Side-chain replacements in a nanobody directed at an S1 motif domain

The site posed a problem of mixed chemistry. Aromatic and aliphatic side chains lay on its strands and loops among acidic and basic ones, so a binder had to cover nonpolar surface while finding suitable partners for the charges around it. The target was the S1 motif domain of polyribonucleotide nucleotidyltransferase from Phocaeicola vulgatus, and the binder was a nanobody (VHH).

Target sequence: GEVYVGKVRSVMPYGVFVEFLPGKDGLLHISEIDWKRLETIEEAGLKEGDEIEVKLLDIDPKTGKFKLSHK

Starting design: QVQLVEYGGGSVQAGGYLRLSCVASGSTSSIEVMGWYRQAPGKERELVASIYTPGSIYYADSVKGRFTISRDNAKNTVYLQMNSLKPEDTAVYYCAAHVYTGGPIDYWGQGTQVTVSS

Structure prediction before any mutation:
Amino acid sequence: GEVYVGKVRSVMPYGVFVEFLPGKDGLLHISEIDWKRLETIEEAGLKEGDEIEVKLLDIDPKTGKFKLSHK
Amino acid sequence: QVQLVEYGGGSVQAGGYLRLSCVASGSTSSIEVMGWYRQAPGKERELVASIYTPGSIYYADSVKGRFTISRDNAKNTVYLQMNSLKPEDTAVYYCAAHVYTGGPIDYWGQGTQVTVSS
Repeated sequence: GEVYVGKVRSVMPYGVFVEFLPGKDGLLHISEIDWKRLETIEEAGLKEGDEIEVKLLDIDPKTGKFKLSHK
Repeated sequence: QVQLVEYGGGSVQAGGYLRLSCVASGSTSSIEVMGWYRQAPGKERELVASIYTPGSIYYADSVKGRFTISRDNAKNTVYLQMNSLKPEDTAVYYCAAHVYTGGPIDYWGQGTQVTVSS
């Protein structure tokens, strides 16, 4: 559950990919951005290069994929 | 590489239901997120539902409460249960698998037609 200041690398309809440590990118899924439901990813107001605080929820031990949250 | 095949499209009357399935094969362990998109004639493709984990699911407002996305990991299959169908749900529905390897890579099925008559 640690919090990081990450940089948005890609914005996709289903979420954003955030580099939260050097060389480590995780997915911030659209459902994990805010307690308030977002209708579209555009409502998040995020663009490539933006900084955002993210919490690391999980590391998939098999694939090494990083699950992030902004809630 | 990921291959996706959609099943279950067809024609139904308004108020009816359909269940779509999407079978993934290939490098399925690389998939970050799966989802269903749709594209009506003359419109842009739109995200309908996305499933990341059982606790991280998204639905477009236009389908929330009527559509349910689910996943069977043993079969590498994602489903879209579509209830209370309306003519405005008429579209080609695409399954997508989203992979991230230094950047996002998207894999798409061929699409399956859903037609809802009033």

Residues were numbered sequentially along each chain, without an antibody numbering scheme. All structures and binding effects were computed and would need experiments to confirm them.

In the starting model, the binder's CDR1 lay against target Tyr14, Phe17, His29 and Lys65. CDR2 ran from target Leu27, His29 and Lys67 across a short helix to the loop bearing Arg37 and Glu39, while CDR3 covered target Ser10, Met12, Tyr14, Phe17 and Asp25. Each round tested one replacement in the binder against the parent, meaning the best design up to that point.

Round 1. Applied to the starting design, Ser50Tyr in CDR2 was predicted to be strongly detrimental to binding. The serine had formed a hydrogen bond with target His29, on a strand, whereas the tyrosine variant could not be placed on the target with confidence. A phenol ring probably needed more room than this position offered. The parent was retained.

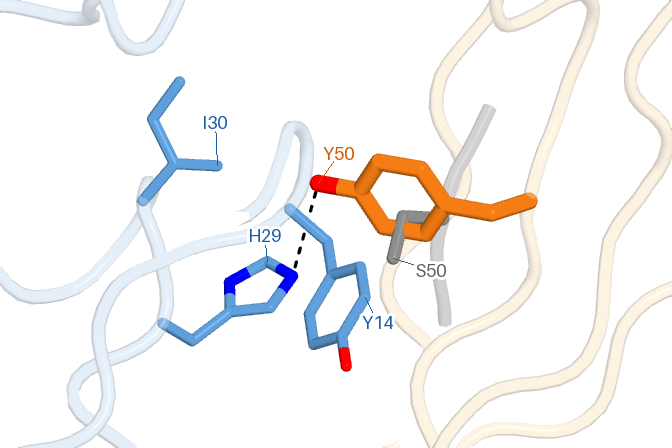
Ser50Tyr with target Tyr14, His29 and Ile30, showing the old side chain in gray, the new one in orange and the target's residues in blue. Throughout, dashed lines are the polar contacts of just the one model drawn; the text goes by what most predictions agree on, which may be fewer bonds.

Round 2. Introducing Tyr58His in CDR2 produced no appreciable shift in predicted binding. Like the tyrosine, the histidine rested against target Ile30 and Glu39 and hydrogen-bonded to the Glu39 backbone, suggesting that a smaller polar ring could do the same work. Elsewhere, target Lys65 exchanged its hydrogen bonds to the backbone of binder Ser29 and Ser30 for a salt bridge with binder Glu32. The replacement was not carried forward.

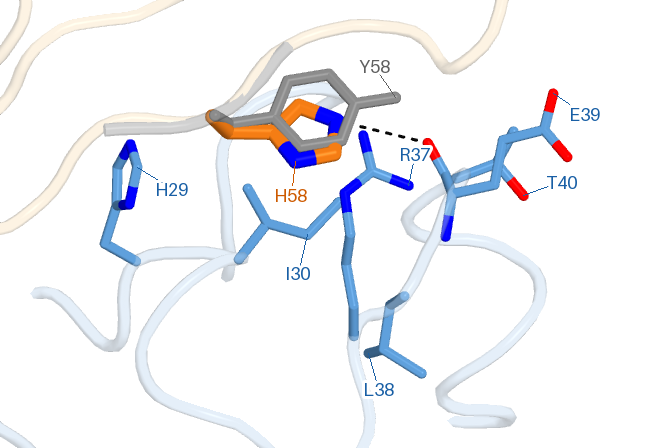
Tyr58His with target His29, Ile30, Arg37, Leu38 and Glu39.

Round 3. Following Tyr58Phe, the binder was expected to hold the target about as tightly as the parent did. Phenylalanine preserved the packing against target Ile30 and Glu39 but, lacking a hydroxyl, gave up the hydrogen bond to the Glu39 backbone. That bond therefore seemed to matter less than the ring. Tyr58 was kept.

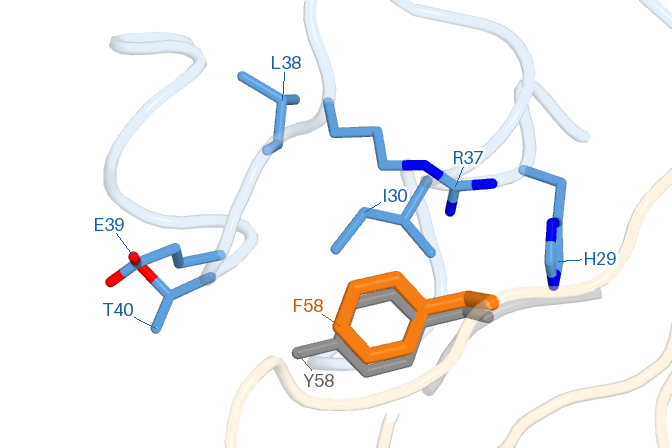
Tyr58Phe with target His29, Ile30, Arg37, Leu38 and Glu39.

Round 4. Of the parent and the Tyr52Leu variant, the better predicted binder was the variant. This CDR2 tyrosine had lain against target Leu27, His29 and Lys67, and leucine kept the contacts with His29 and Lys67 while leaving Leu27. A compact aliphatic group may have fitted better between the imidazole and the lysine's hydrocarbon chain. Binder Glu32 also gained a salt bridge to target Lys65 as the backbone hydrogen bonds from binder Ser29 and Ser30 were lost, but the same exchange had brought no benefit in round 2. The Tyr52Leu variant became the parent.

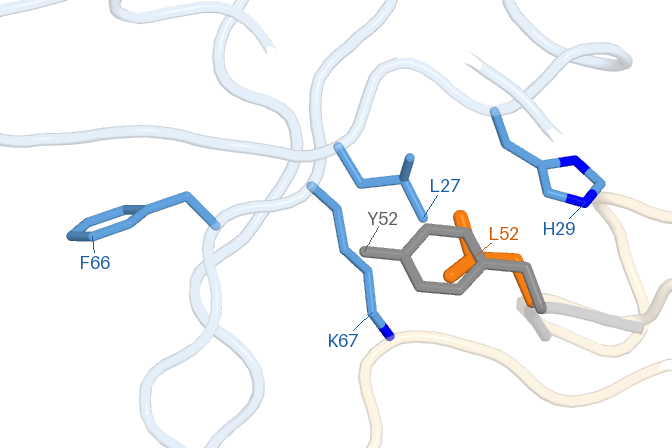
Tyr52Leu with target Leu27, His29, Phe66 and Lys67.

Round 5. With Glu32Asp in CDR1, the binder appeared in the calculations to bind more tightly. Both acids packed against target Phe17 and Lys65 and formed a salt bridge with that lysine. In the aspartate variant, however, Lys65 also hydrogen-bonded to the backbone of binder Ser30 and Tyr100, while Tyr100 lost its hydrogen bond to target Asp25. The shorter side chain may have held the lysine where the charge and the backbone could engage it together. Glu32Asp joined Tyr52Leu in the parent for the following rounds.

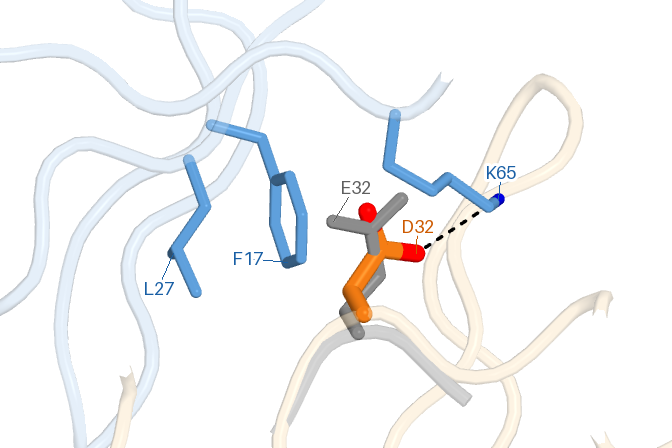
Binder Glu32Asp with target Phe17, Leu27 and Lys65.

Round 6. Applied to this parent, Ser50Phe was predicted to be highly unfavorable for binding. It removed the hydroxyl that had bonded to target His29, and no reliable complex emerged. Because tyrosine had fared similarly despite carrying a hydroxyl, the bulk of the ring was a likely shared cause. The parent was unchanged.

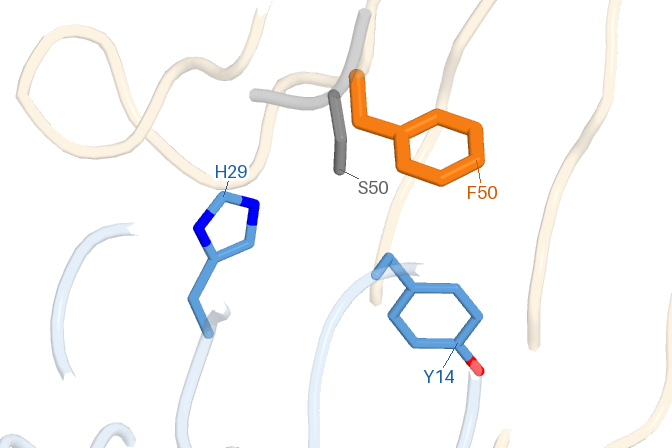
Ser50Phe with target Tyr14 and His29.

Round 7. Introducing Ser29Ile in CDR1 brought a steep decline in predicted binding. The serine had only grazed target Thr63 and Lys65, and the isoleucine made similarly marginal contact with Lys62 and Thr63. Nearby, binder Asp32 left target Phe17, binder Val33 moved from target Leu27 to His29, and binder Tyr100 regained its hydrogen bond to target Asp25. The branched hydrophobic side chain may have disturbed CDR1 without finding a surface to cover. Ser29 was retained.

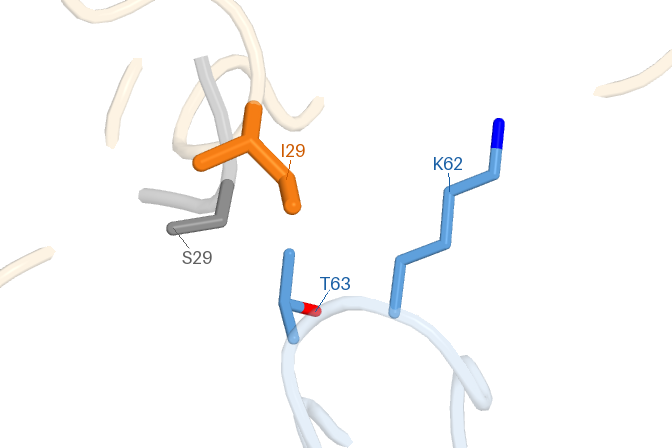
Binder Ser29Ile with target Lys62 and Thr63.

Round 8. Following Ser56Leu in CDR2, the binder was expected to bind far less tightly. The serine had both touched and hydrogen-bonded to target Glu32, in the short helix. Leucine maintained the contact but could not donate the bond, which probably left the carboxylate beside a nonpolar group with less access to water. The variant was set aside.

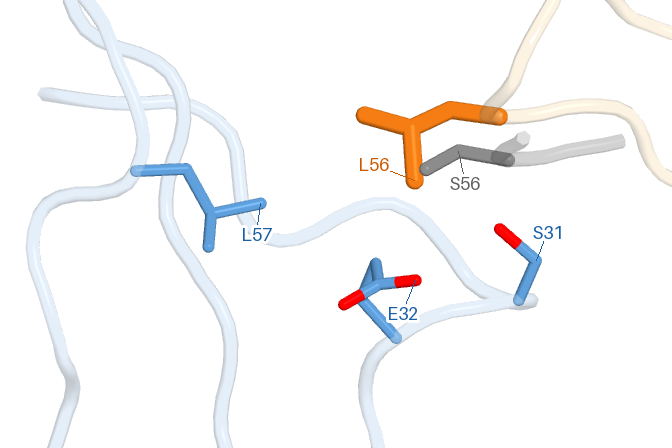
Ser56Leu with target Ser31, Glu32 and Leu57.

Round 9. Of the parent and the Ser50Thr variant, neither was predicted to be the clearly better binder. Threonine conserved the hydrogen bond to target His29 and added packing against Tyr14 and His29, while binder Tyr58 picked up contact with target Glu39. The position evidently had room for a methyl group, although the added contacts brought no discernible advantage. Ser50 stayed in the parent.

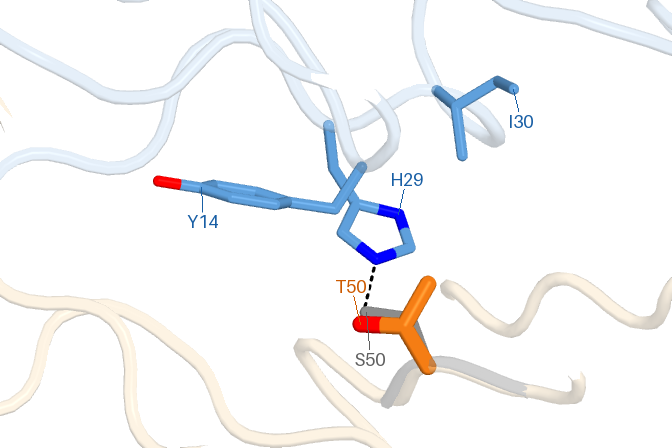
Ser50Thr with target Tyr14, His29 and Ile30.

Round 10. With Ile31Asp in CDR1, the modelled binding appeared much weaker. The isoleucine had scarcely reached target Lys65. Aspartate packed against that lysine and formed a salt bridge with target Lys67, but it also lay against the like charge of target Asp60. Binder Ser30 lost its backbone hydrogen bond to Lys65, and binder Asp32 lost its packing against target Phe17 and Lys65. Repulsion and the rearrangement of CDR1 plausibly outweighed both the new ion pair and the packing gained by binder Val33, Leu52 and Tyr58. Ile31 was kept.

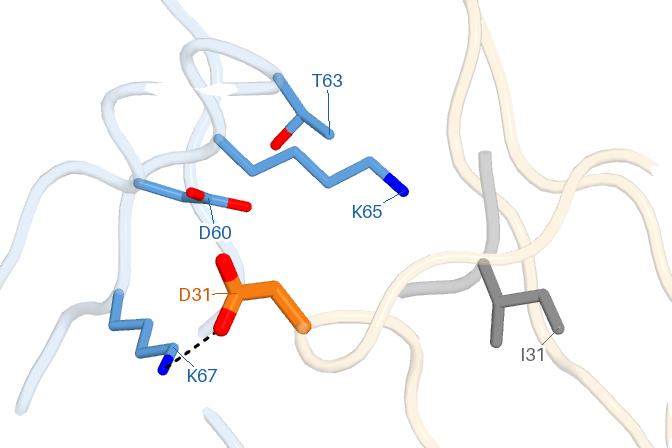
Ile31Asp with target Asp60, Thr63, Lys65 and Lys67, with the old binder laid onto the new pose.

Round 11. Applied to the same parent, Ser50Arg was predicted to be severely detrimental to binding. The serine had bonded to target His29, but the arginine variant had no dependable binding geometry. Arginine could donate hydrogen bonds and was flexible, yet it fared like the aromatic residues, consistent with a size limit that only serine and threonine had met. The replacement was discarded.

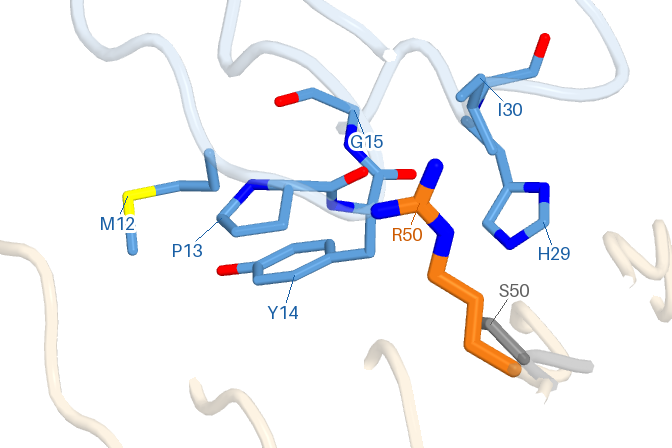
Ser50Arg with target Met12, Pro13, Tyr14, Gly15, His29 and Ile30, with the variant laid onto the earlier design's pose.

Round 12. Introducing Val33Glu in CDR1 caused a large fall in predicted binding. In the parent, the valine nestled against target Tyr14 and Leu27; with glutamate, the placement of the binder became uncertain. A longer, charged side chain was probably ill suited to this hydrophobic patch, where burial would strip water from its carboxylate. The parent was retained.

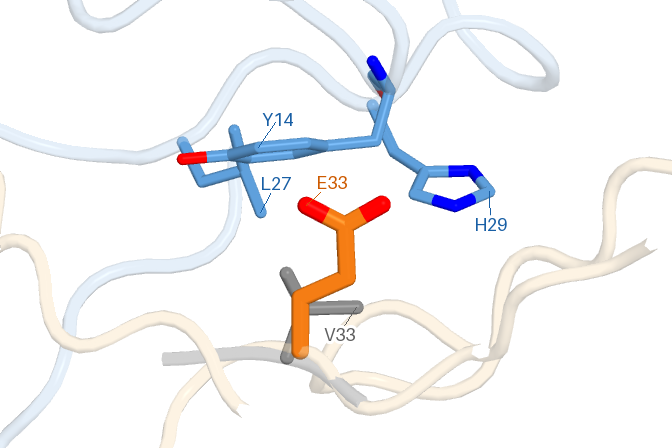
Val33Glu with target Tyr14, Leu27 and His29, with the variant laid onto the earlier design's pose.

Round 13. Following Ile51Glu in CDR2, the binder was expected to bind much less tightly. Both side chains lay at the fringe of contact with target His29, and the only loss elsewhere was the packing of binder Lys64 against target Arg37. These contacts did not explain so large an effect. This position commonly faces the core of a nanobody, so the charge may have unsettled CDR2 from within. Ile51 was kept.

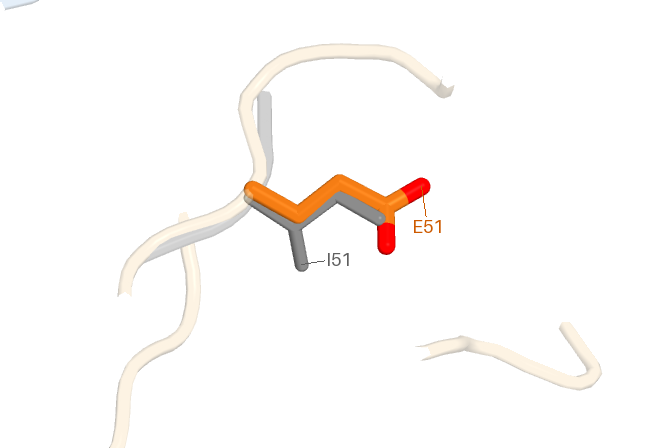
Ile51Glu, with no target residue close enough to be drawn.

Round 14. Of the parent and the Tyr58Asn variant, the better predicted binder was the parent, by a wide margin. Tyrosine had packed against target Ile30 and bonded to the Glu39 backbone, whereas the asparagine variant yielded no trustworthy pose. Histidine and phenylalanine had been tolerated, albeit in an earlier parent, suggesting that this position needed a flat ring and that a small amide could not substitute. The variant was dropped.

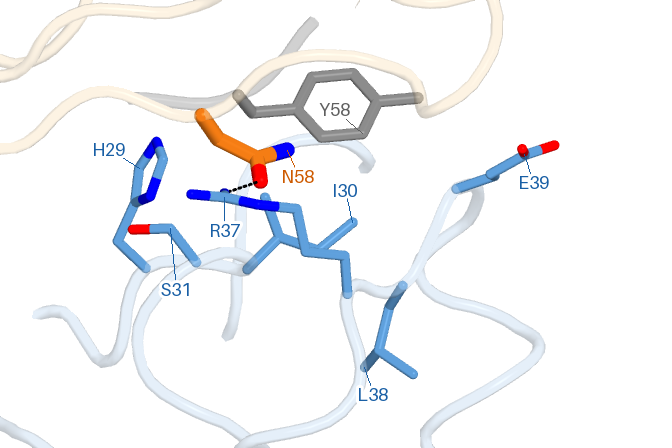
Tyr58Asn with target His29, Ile30, Ser31, Arg37, Leu38 and Glu39.

Round 15. With Ile51Ala, the binder appeared in the calculations to bind far more weakly. Alanine, like isoleucine, hardly touched target His29, and binder Tyr100 even recovered its hydrogen bond to target Asp25. The interface again offered no explanation. As alanine carried no charge, the simplest inference covering both replacements here was that CDR2 depended on the hydrophobic bulk of isoleucine for support. The parent was unchanged.

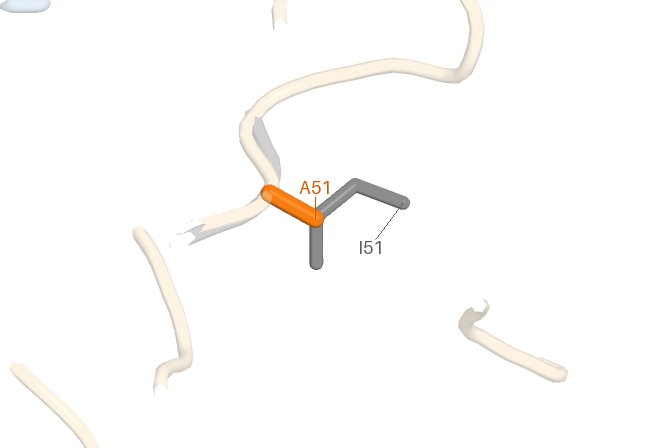
Ile51Ala, with no target residue near enough to be shown.

Round 16. Applied to the parent, Val33His was predicted to be very harmful to binding. The valine had packed against target Tyr14 and Leu27, but the histidine variant could not be positioned with confidence. Histidine and glutamate were both larger and more polar than valine, so either property could have caused the mismatch with this patch. Val33 was retained.

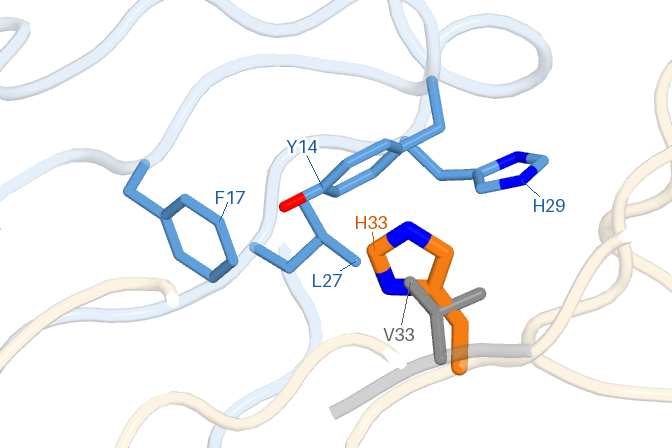
Val33His with target Tyr14, Phe17, Leu27 and His29, with the variant laid onto the earlier design's pose.

The best design overall was the one obtained in round 5, carrying Tyr52Leu and Glu32Asp. Its interface was modelled with confidence, and it was predicted to bind far better than the starting design.

Final design: QVQLVEYGGGSVQAGGYLRLSCVASGSTSSIDVMGWYRQAPGKERELVASILTPGSIYYADSVKGRFTISRDNAKNTVYLQMNSLKPEDTAVYYCAAHVYTGGPIDYWGQGTQVTVSS

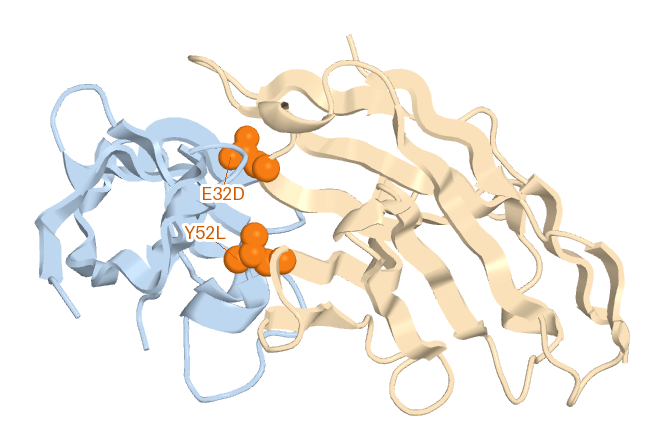
The whole final complex, with the target in pale blue, the binder in pale orange and the side chains that differ from the start as orange spheres.

Taken together, the predictions favored compact, chemically matched side chains at the center of this site. Binder position 32 did better with aspartate than glutamate against target Lys65, and position 52 with leucine than tyrosine against target His29 and Lys67. Position 33 favored the small, nonpolar valine on target Tyr14 and Leu27. Small hydroxyl-bearing residues suited position 50 (serine or threonine, facing target His29) and position 56 (serine, facing target Glu32), while position 58 accepted each aromatic ring tried against target Ile30. The modelled interface also rested on binder Leu47 and His98 at target Tyr14, Tyr100 at target Phe17, Pro104 at target Met12, and Asp61 paired with target Arg37, although none of these was varied.

The predictions disfavored bulky residues at binder position 50, larger polar ones at 33, a hydrophobic one at 56, loss of the ring at 58, and an acid at 31 beside target Asp60. They also favored keeping binder Ser29 and Ile51, whose slight contact with the target had been a poor guide to the computed cost of replacing them.